# Side-chain edits to a nanobody against a Bacillaceae thioredoxin family protein

The nanobody covers a largely helical surface of its target, a thioredoxin family protein from Bacillaceae, together with neighbouring strand residues. Aliphatic and aromatic side chains lie there among polar and acidic ones. All structures and binding changes described here are computational predictions, not experimental observations.

Target sequence: MKQQLSYLILTSFLLTSGCWATEAVTNYPFENEEEQIITVLFSNNHTIQNESSFYDALLEFQQLYPDYDLPLTIVYEDERDIIQYFEITEFPTLLVIDGQTVELRIEGHHGKEDILNKLNSIVPQQM

Starting nanobody sequence: QVQLQESGGGLVQPGGSLRLSCAASGLTSSIFFMGWFRQAPGKEREFVAMILVGGSSTDYADSVKGRFTISRDNGKNTVYLQMDSLKPEDTAVYYCAARETFGFGWKTRSVYDSWGQGTQVTVSS

Residues are numbered sequentially along each chain, not by an antibody scheme. All three binding loops of the starting design meet the target. In CDR1, Phe32 rests on target Tyr55 and Phe33 on target Leu59. CDR2 contributes Leu52, Ser56, Ser57 and Asp59, and CDR3 contributes Phe102, Phe104 and Trp106.

Every edit is made in the binder, and each candidate is built from, and compared with, the running best.

## 1. Positions 30 and 102

Changing serine 30 to threonine and phenylalanine 102 to arginine gives a large predicted loss. Binder Ser30 in CDR1 has no stable contact, whereas Phe102 in CDR3 lies against target Tyr55, Leu58, Leu59, Leu72 and Ile74. The candidate has no reliable pose. A charge on this hydrophobic patch is the likelier cause, although neither edit is tested alone.

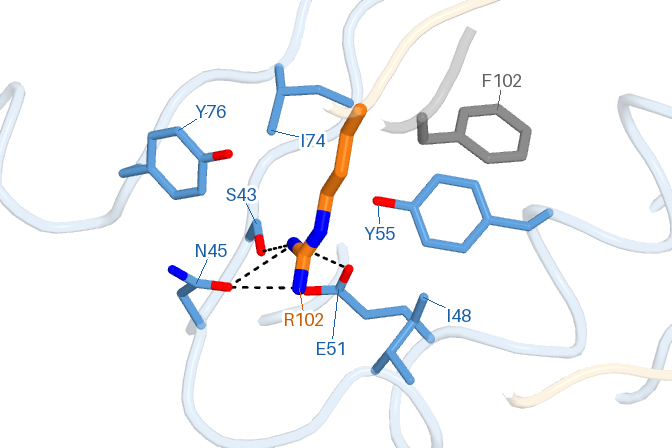
Phenylalanine 102 to arginine near target Ile48, Tyr55 and Ile74, with the old side chain gray, the new one orange and target residues blue. Dashes in these pictures mark polar contacts in a single prediction; the discussion ignores those that don't recur across predictions.

## 2. Positions 54 and 59

With glycine 54 to aspartate and aspartate 59 to isoleucine, the candidate underperforms heavily in silico. In CDR2, Gly54 grazes target Ile48 and Ser52, and Asp59 leans on target Gln63. No dependable complex emerges. The glycine site may lack room for a carboxylate, and isoleucine offers the glutamine no polar partner.

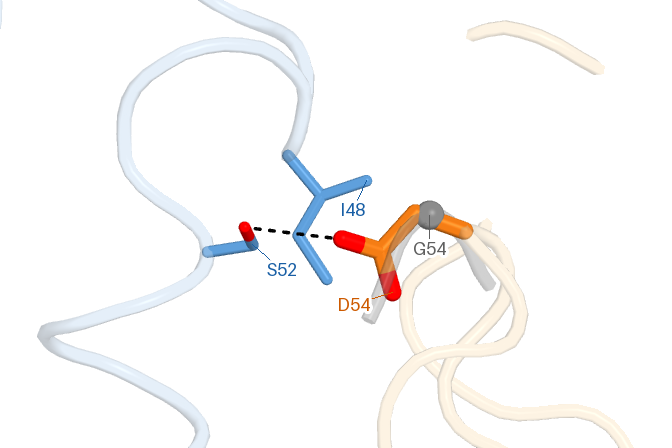
Glycine 54 to aspartate beside target Ile48 and Ser52.

## 3. Positions 55 and 59

Glycine 55 to asparagine, paired with aspartate 59 to threonine, brings a large predicted loss. Binder Gly55 brushes target Ile48, Ser52 and Asp56, and binder Asp59 meets target Gln63. The new pose is uncertain, so the cause is too, but the CDR2 turn may need glycine's small size or backbone freedom.

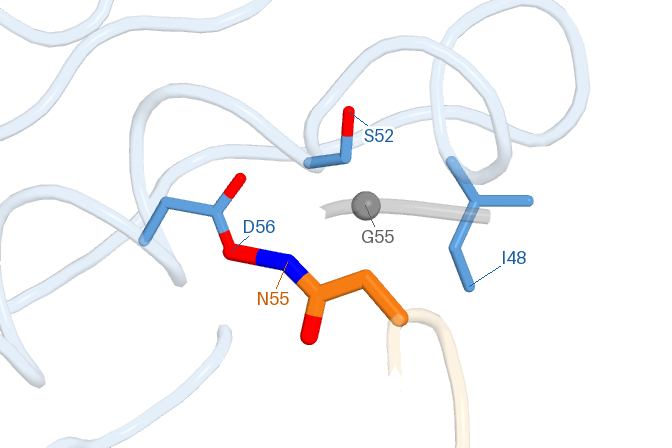
Glycine 55 to asparagine with target Ile48, Ser52 and Asp56.

## 4. Positions 30 and 57

The candidate carrying serine 30 to aspartate and serine 57 to alanine underperforms in silico. Binder position 30 stays without steady contact. Ala57 keeps the backbone hydrogen bond to target Asp56 and the packing on target Leu59, but lacks the hydroxyl that also bonds to that aspartate. The missing bond plausibly explains the loss.

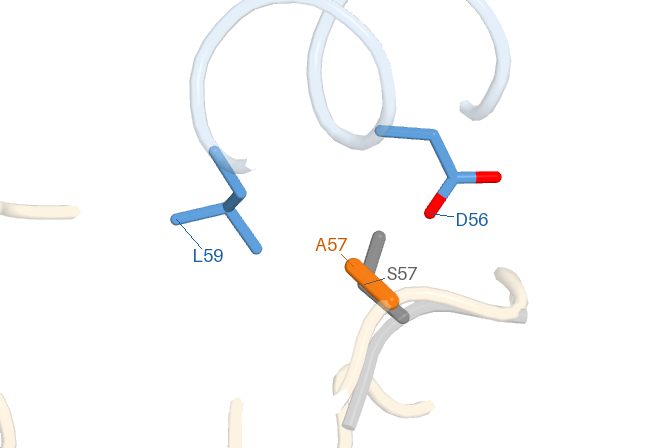
Serine 57 to alanine next to target Asp56 and Leu59.

## 5. Positions 33 and 52

Phenylalanine 33 to tryptophan and leucine 52 to isoleucine together produce a large predicted loss. Binder Phe33 touches target Leu59, while Leu52 sits among target Ile48, Tyr55, Asp56 and Leu59. Both replacements remain hydrophobic, yet the model cannot place the binder with confidence. Shape may be the problem, since tryptophan is bulkier and isoleucine branches closer to the backbone.

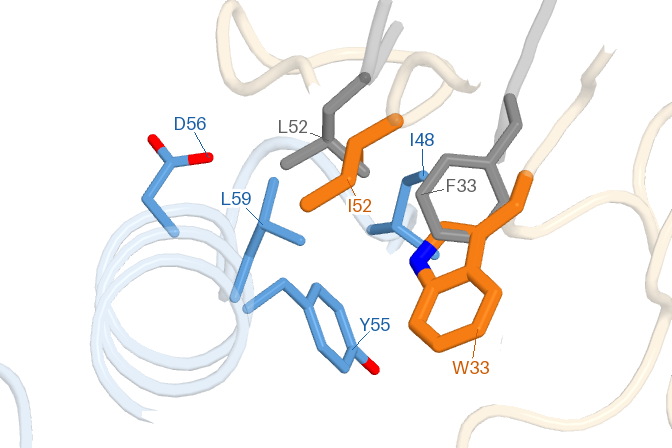
Leucine 52 to isoleucine and phenylalanine 33 to tryptophan among target Ile48, Tyr55, Asp56 and Leu59.

## 6. Positions 59 and 106

Combining aspartate 59 to proline with tryptophan 106 to glutamine makes the design underperform by a wide margin in silico. Binder Trp106 covers target Leu59, Gln62 and Gln63, and Asp59 adjoins the last of these. No credible pose remains. Glutamine gives up the broad indole surface and proline constrains the backbone, so either could be responsible.

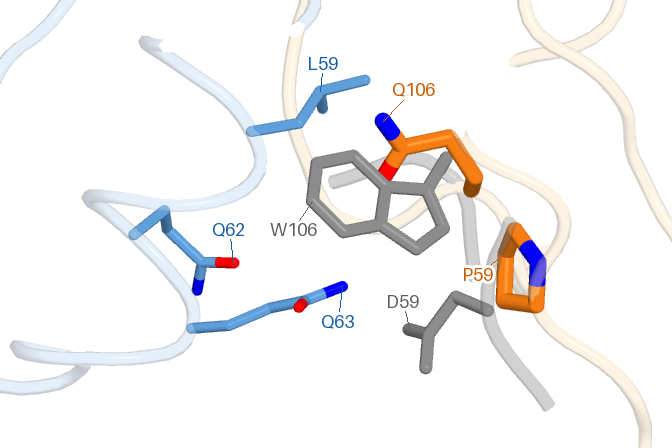
Tryptophan 106 to glutamine and aspartate 59 to proline by target Leu59, Gln62 and Gln63.

## 7. Positions 56 and 57

Serine 56 to aspartate with serine 57 to alanine yields a predicted loss. Both binder serines hydrogen-bond to target Asp56 through backbone and side chain. After the edits only the backbone bonds persist, and the binder's new aspartate lies close to the target's negative charge. Ala57 packs against target Asp56 and Leu59, which apparently does not offset the lost donors and the repulsion.

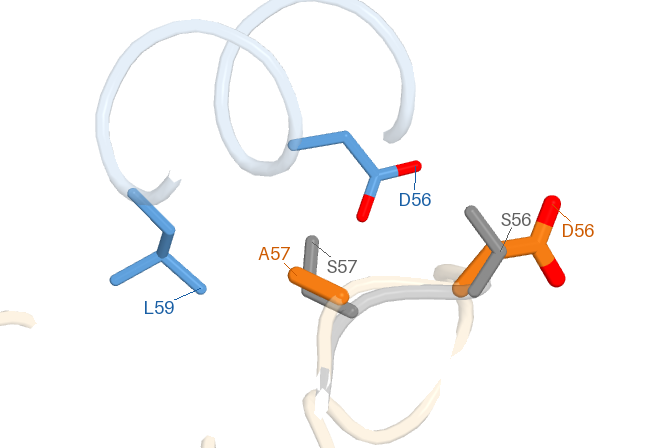
Serine 57 to alanine and serine 56 to aspartate facing target Asp56 and Leu59.

## 8. Positions 57 and 105

With serine 57 to threonine and glycine 105 to lysine, the candidate outperforms the running best in silico. Binder Thr57 preserves the backbone and side-chain bonds to target Asp56 and the packing on target Leu59. Position 105 in CDR3 has no stable contact before or after. Threonine's extra methyl group may improve the fit, but the unchanged contacts do not show which edit helps. Both are carried forward in the new running best.

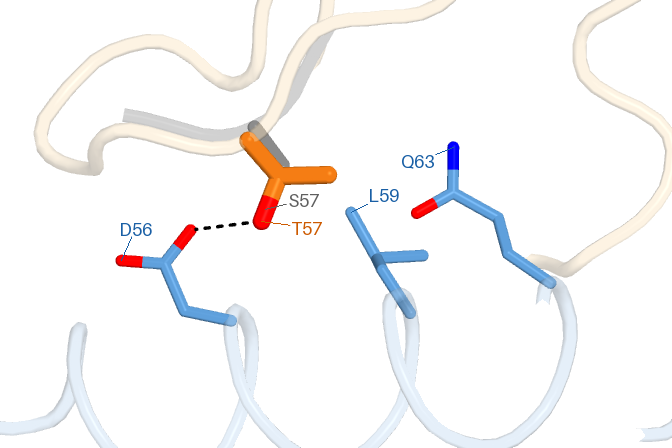
Serine 57 to threonine with target Asp56, Leu59 and Gln63.

## 9. Positions 54 and 57

Changing glycine 54 to serine and threonine 57 to lysine leads to a large predicted loss. Binder Gly54 skims target Ile48 and Ser52, and Thr57 bonds to target Asp56. The candidate finds no trustworthy pose. Lysine complements the aspartate in charge but may be too long to replace a short hydroxyl, and even serine may crowd the glycine site.

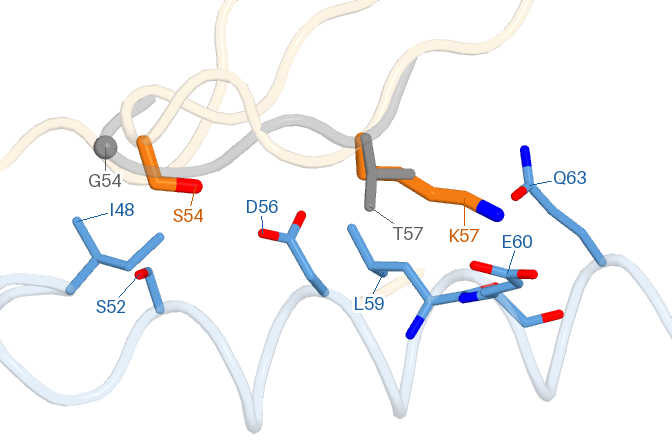
Threonine 57 to lysine and glycine 54 to serine, overlaid on the earlier design's pose, with target Ile48, Ser52, Asp56 and Leu59.

## 10. Positions 33 and 102

The pairing of phenylalanine 33 to tryptophan and phenylalanine 102 to methionine underperforms severely in silico. Both original rings touch target Leu59, and binder Phe102 extends across the hydrophobic patch to target Ile74. The resulting placement is unreliable. Flexible methionine may fill that patch poorly, although Trp33 also appears in candidate 5 and could account for the loss itself.

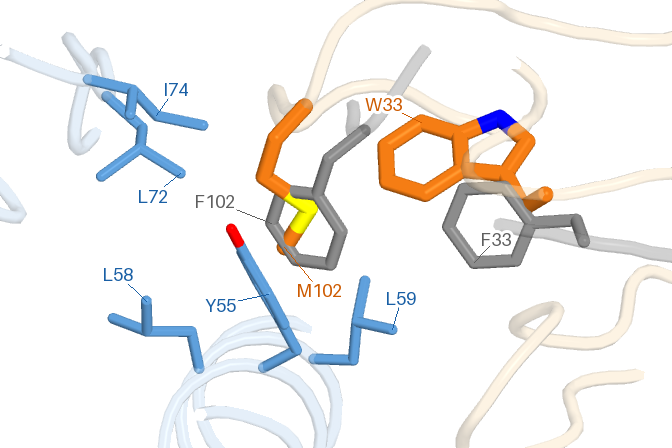
Phenylalanine 102 to methionine and phenylalanine 33 to tryptophan against target Tyr55, Leu58, Leu59, Leu72 and Ile74.

## 11. Positions 102 and 106

Phenylalanine 102 to isoleucine and tryptophan 106 to leucine incur a large predicted loss. These CDR3 rings span the target from Tyr55 and Ile74 to Gln62 and Gln63, and without them no pose is well supported. Both replacements are nonpolar but smaller, suggesting that hydrophobicity alone cannot substitute for a broad aromatic surface.

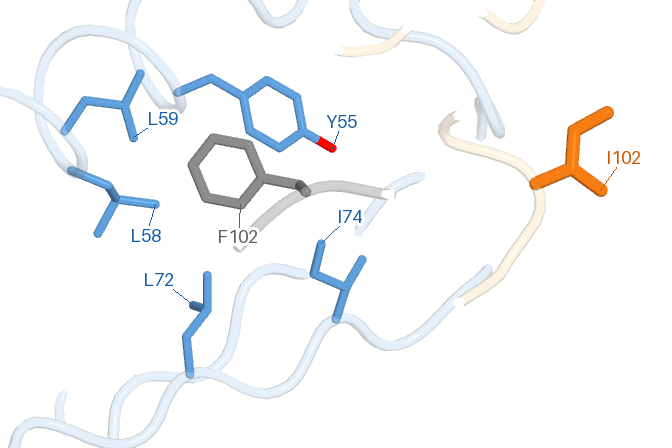
Phenylalanine 102 to isoleucine, overlaid on the earlier design's pose, with target Tyr55, Leu58, Leu59, Leu72 and Ile74.

## 12. Positions 32 and 54

A candidate with phenylalanine 32 to proline and glycine 54 to asparagine greatly underperforms in silico. In the running best, Phe32 contacts target Ile48 and Tyr55, with Gly54 close to target Ile48 and Ser52. The edited complex is not confidently resolved. Proline removes the aromatic ring and may distort CDR1, while asparagine could crowd CDR2.

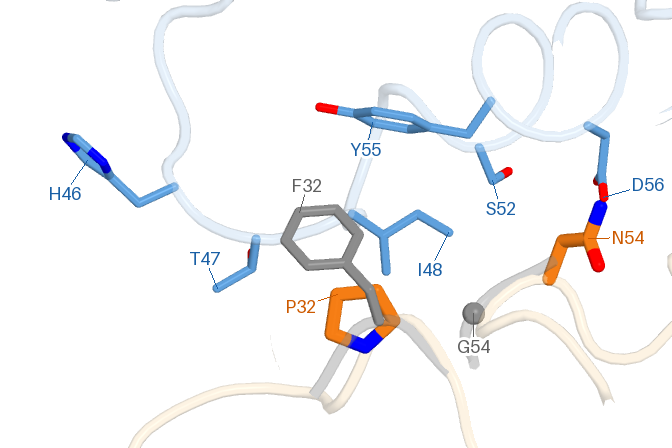
Phenylalanine 32 to proline and glycine 54 to asparagine, overlaid on the earlier design's pose, near target Ile48, Ser52 and Tyr55.

## 13. Positions 32 and 52

Phenylalanine 32 to threonine, together with leucine 52 to valine, results in a large predicted loss. Binder Phe32 and Leu52 jointly cover target Ile48 and Tyr55, and the leucine also reaches target Asp56 and Leu59. The candidate lacks a convincing pose, perhaps because both shorter side chains fall short of this surface.

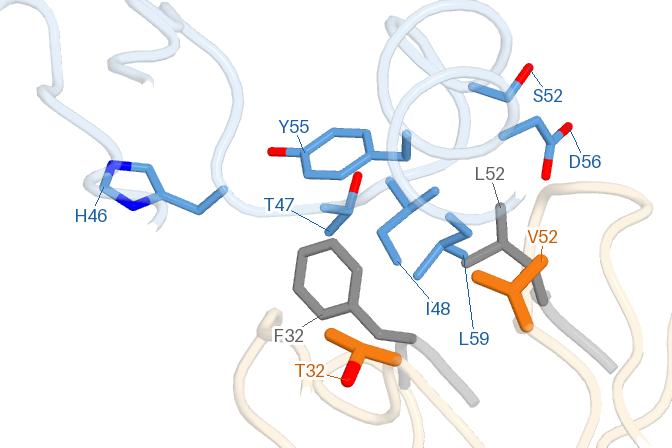
Leucine 52 to valine and phenylalanine 32 to threonine around target Ile48, Tyr55, Asp56 and Leu59.

## 14. Positions 52 and 106

With leucine 52 to tryptophan and tryptophan 106 to glutamine, the predicted loss is large. Binder Trp52 retains packing on target Ile48, Tyr55 and Leu59 and forms a hydrogen bond to target Asp56. However, binder Ser56 loses its bonds to that aspartate and Thr57 loses its backbone bond, suggesting that the indole displaces the loop. Gln106 only grazes target Leu59, abandoning target Gln62 and Gln63, which may also contribute.

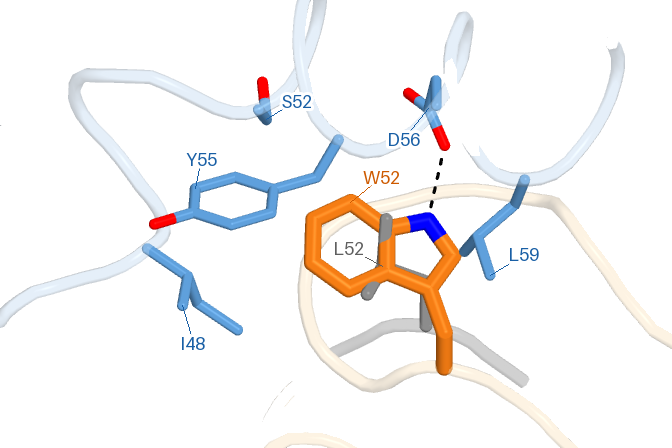
Leucine 52 to tryptophan amid target Ile48, Tyr55, Asp56 and Leu59.

## 15. Positions 55 and 59

Glycine 55 to leucine plus aspartate 59 to asparagine underperforms sharply in silico. In the running best, Gly55 lightly touches target Ser52 and Asp56, and Asp59 has only marginal contact with target Gln63. No reliable pose follows. Asparagine preserves aspartate's shape, so crowding by leucine seems the likelier cause, though the lost charge could matter.

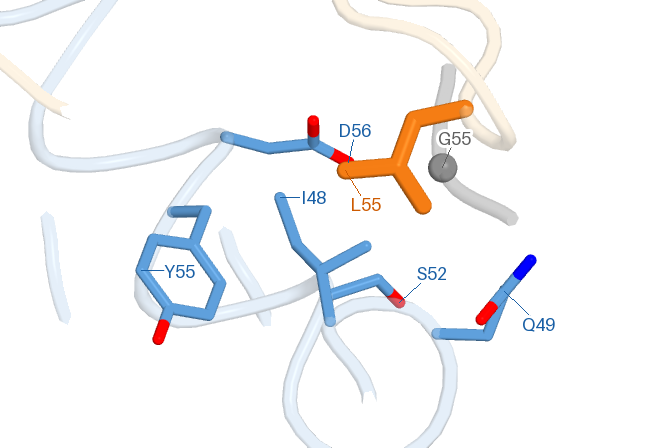
Glycine 55 to leucine near target Ile48, Ser52 and Asp56.

## 16. Positions 28 and 52

Changing threonine 28 to isoleucine and leucine 52 to phenylalanine gives a predicted gain. Position 28 in CDR1 makes no steady contact in either form. Binder Phe52 meets the same target residues as leucine: Ile48, Tyr55, Asp56 and Leu59. Elsewhere, binder Phe104 gains target Leu70 and binder Phe32 leaves target Tyr55. The phenyl ring may fill the site more fully without disturbing the CDR2 hydrogen bonds, but its effect is not isolated. Both edits enter the running best.

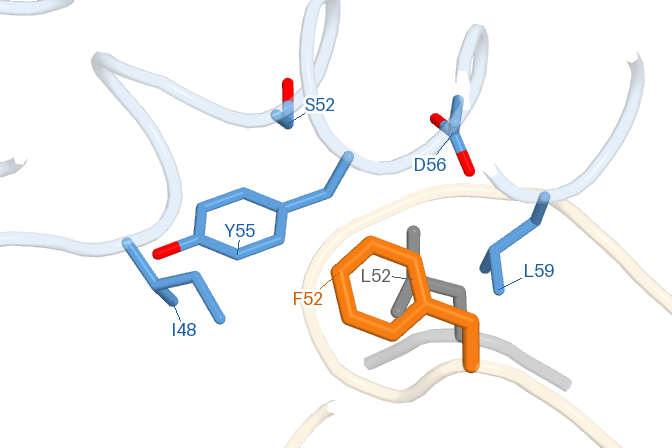
Leucine 52 to phenylalanine among target Ile48, Tyr55, Asp56 and Leu59.

## 17. Positions 58 and 104

Threonine 58 to glutamate and phenylalanine 104 to leucine bring a large predicted loss. The backbone hydrogen bond from binder Thr58 to target Gln63 fades to a glancing contact. Leu104 keeps target Gln62 but loses the ring's contacts with target Leu58, Leu59, Leu70 and Leu72. Binder Phe102 also releases target Ile74 and Trp106 releases target Gln62, although Phe32 regains target Tyr55. Looser CDR3 packing probably explains much of the loss.

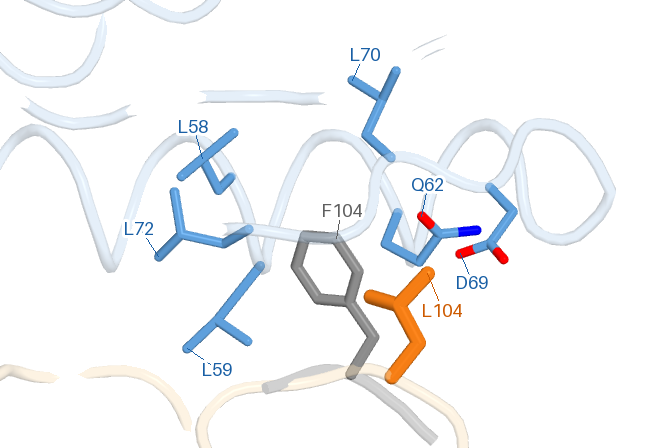
Phenylalanine 104 to leucine with target Leu58, Leu59, Gln62, Leu70 and Leu72.

## 18. Positions 55 and 59

The candidate with glycine 55 to arginine and aspartate 59 to serine falls far below the running best in silico. Binder Gly55 just reaches target Ser52 and Asp56, as Asp59 does target Gln63. The new placement is uncertain. Arginine could in principle pair with the target aspartate, but the turn may not accept a side chain. Every edit at position 55 accompanies one at 59, so their effects remain entangled.

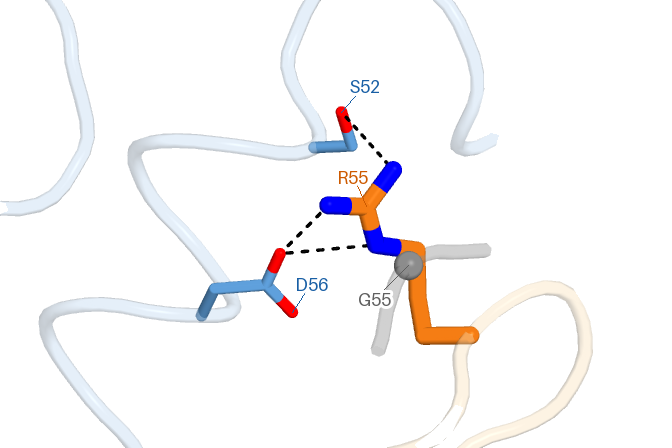
Glycine 55 to arginine beside target Ser52 and Asp56.

## The resulting design

Candidate 16 is the overall best. It carries threonine 28 to isoleucine, leucine 52 to phenylalanine, serine 57 to threonine and glycine 105 to lysine. It shows a large predicted gain over the start, with a confidently modelled interface.

Final nanobody sequence: QVQLQESGGGLVQPGGSLRLSCAASGLISSIFFMGWFRQAPGKEREFVAMIFVGGSTTDYADSVKGRFTISRDNGKNTVYLQMDSLKPEDTAVYYCAARETFGFKWKTRSVYDSWGQGTQVTVSS

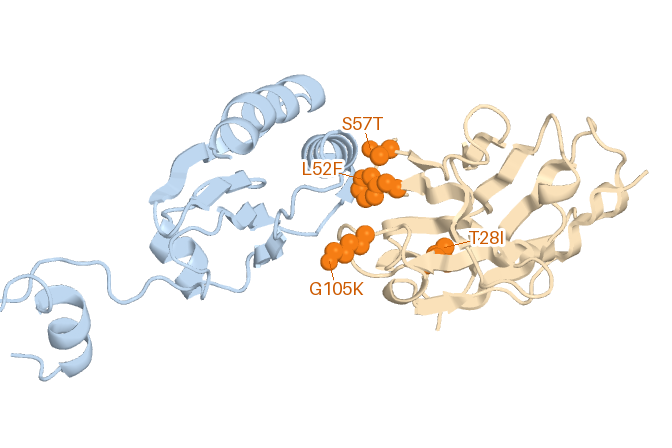
The whole final complex, with the target pale blue, the binder pale orange and side chains that differ from the start as orange spheres.

## What the predictions favor at this surface

The predictions favor aromatic cover of the target's hydrophobic face. Binder Phe102 lies on target Tyr55, Leu59, Leu72 and Ile74. Phe104 covers the target's leucine cluster and Gln62, and Trp106 spans target Leu59, Gln62 and Gln63. In CDR1, Phe32 and Phe33 meet target Ile48 and Leu59 respectively. At binder position 52, phenylalanine appears in the best design and leucine is workable, whereas isoleucine, valine and tryptophan occur only in candidates with large predicted losses.

Target Asp56 appears to prefer short hydroxyl donors, supplied by binder Ser56 and Thr57 along with their backbones, while the binder backbone at Thr58 bonds to target Gln63. Because edits come in pairs, these preferences are inferences. The predictions argue against shrinking or charging the CDR3 aromatics, enlarging binder Phe33, or removing the CDR2 hydroxyls and placing an acid beside target Asp56. They also favor keeping binder Gly54 and Gly55 and, less certainly, binder Asp59.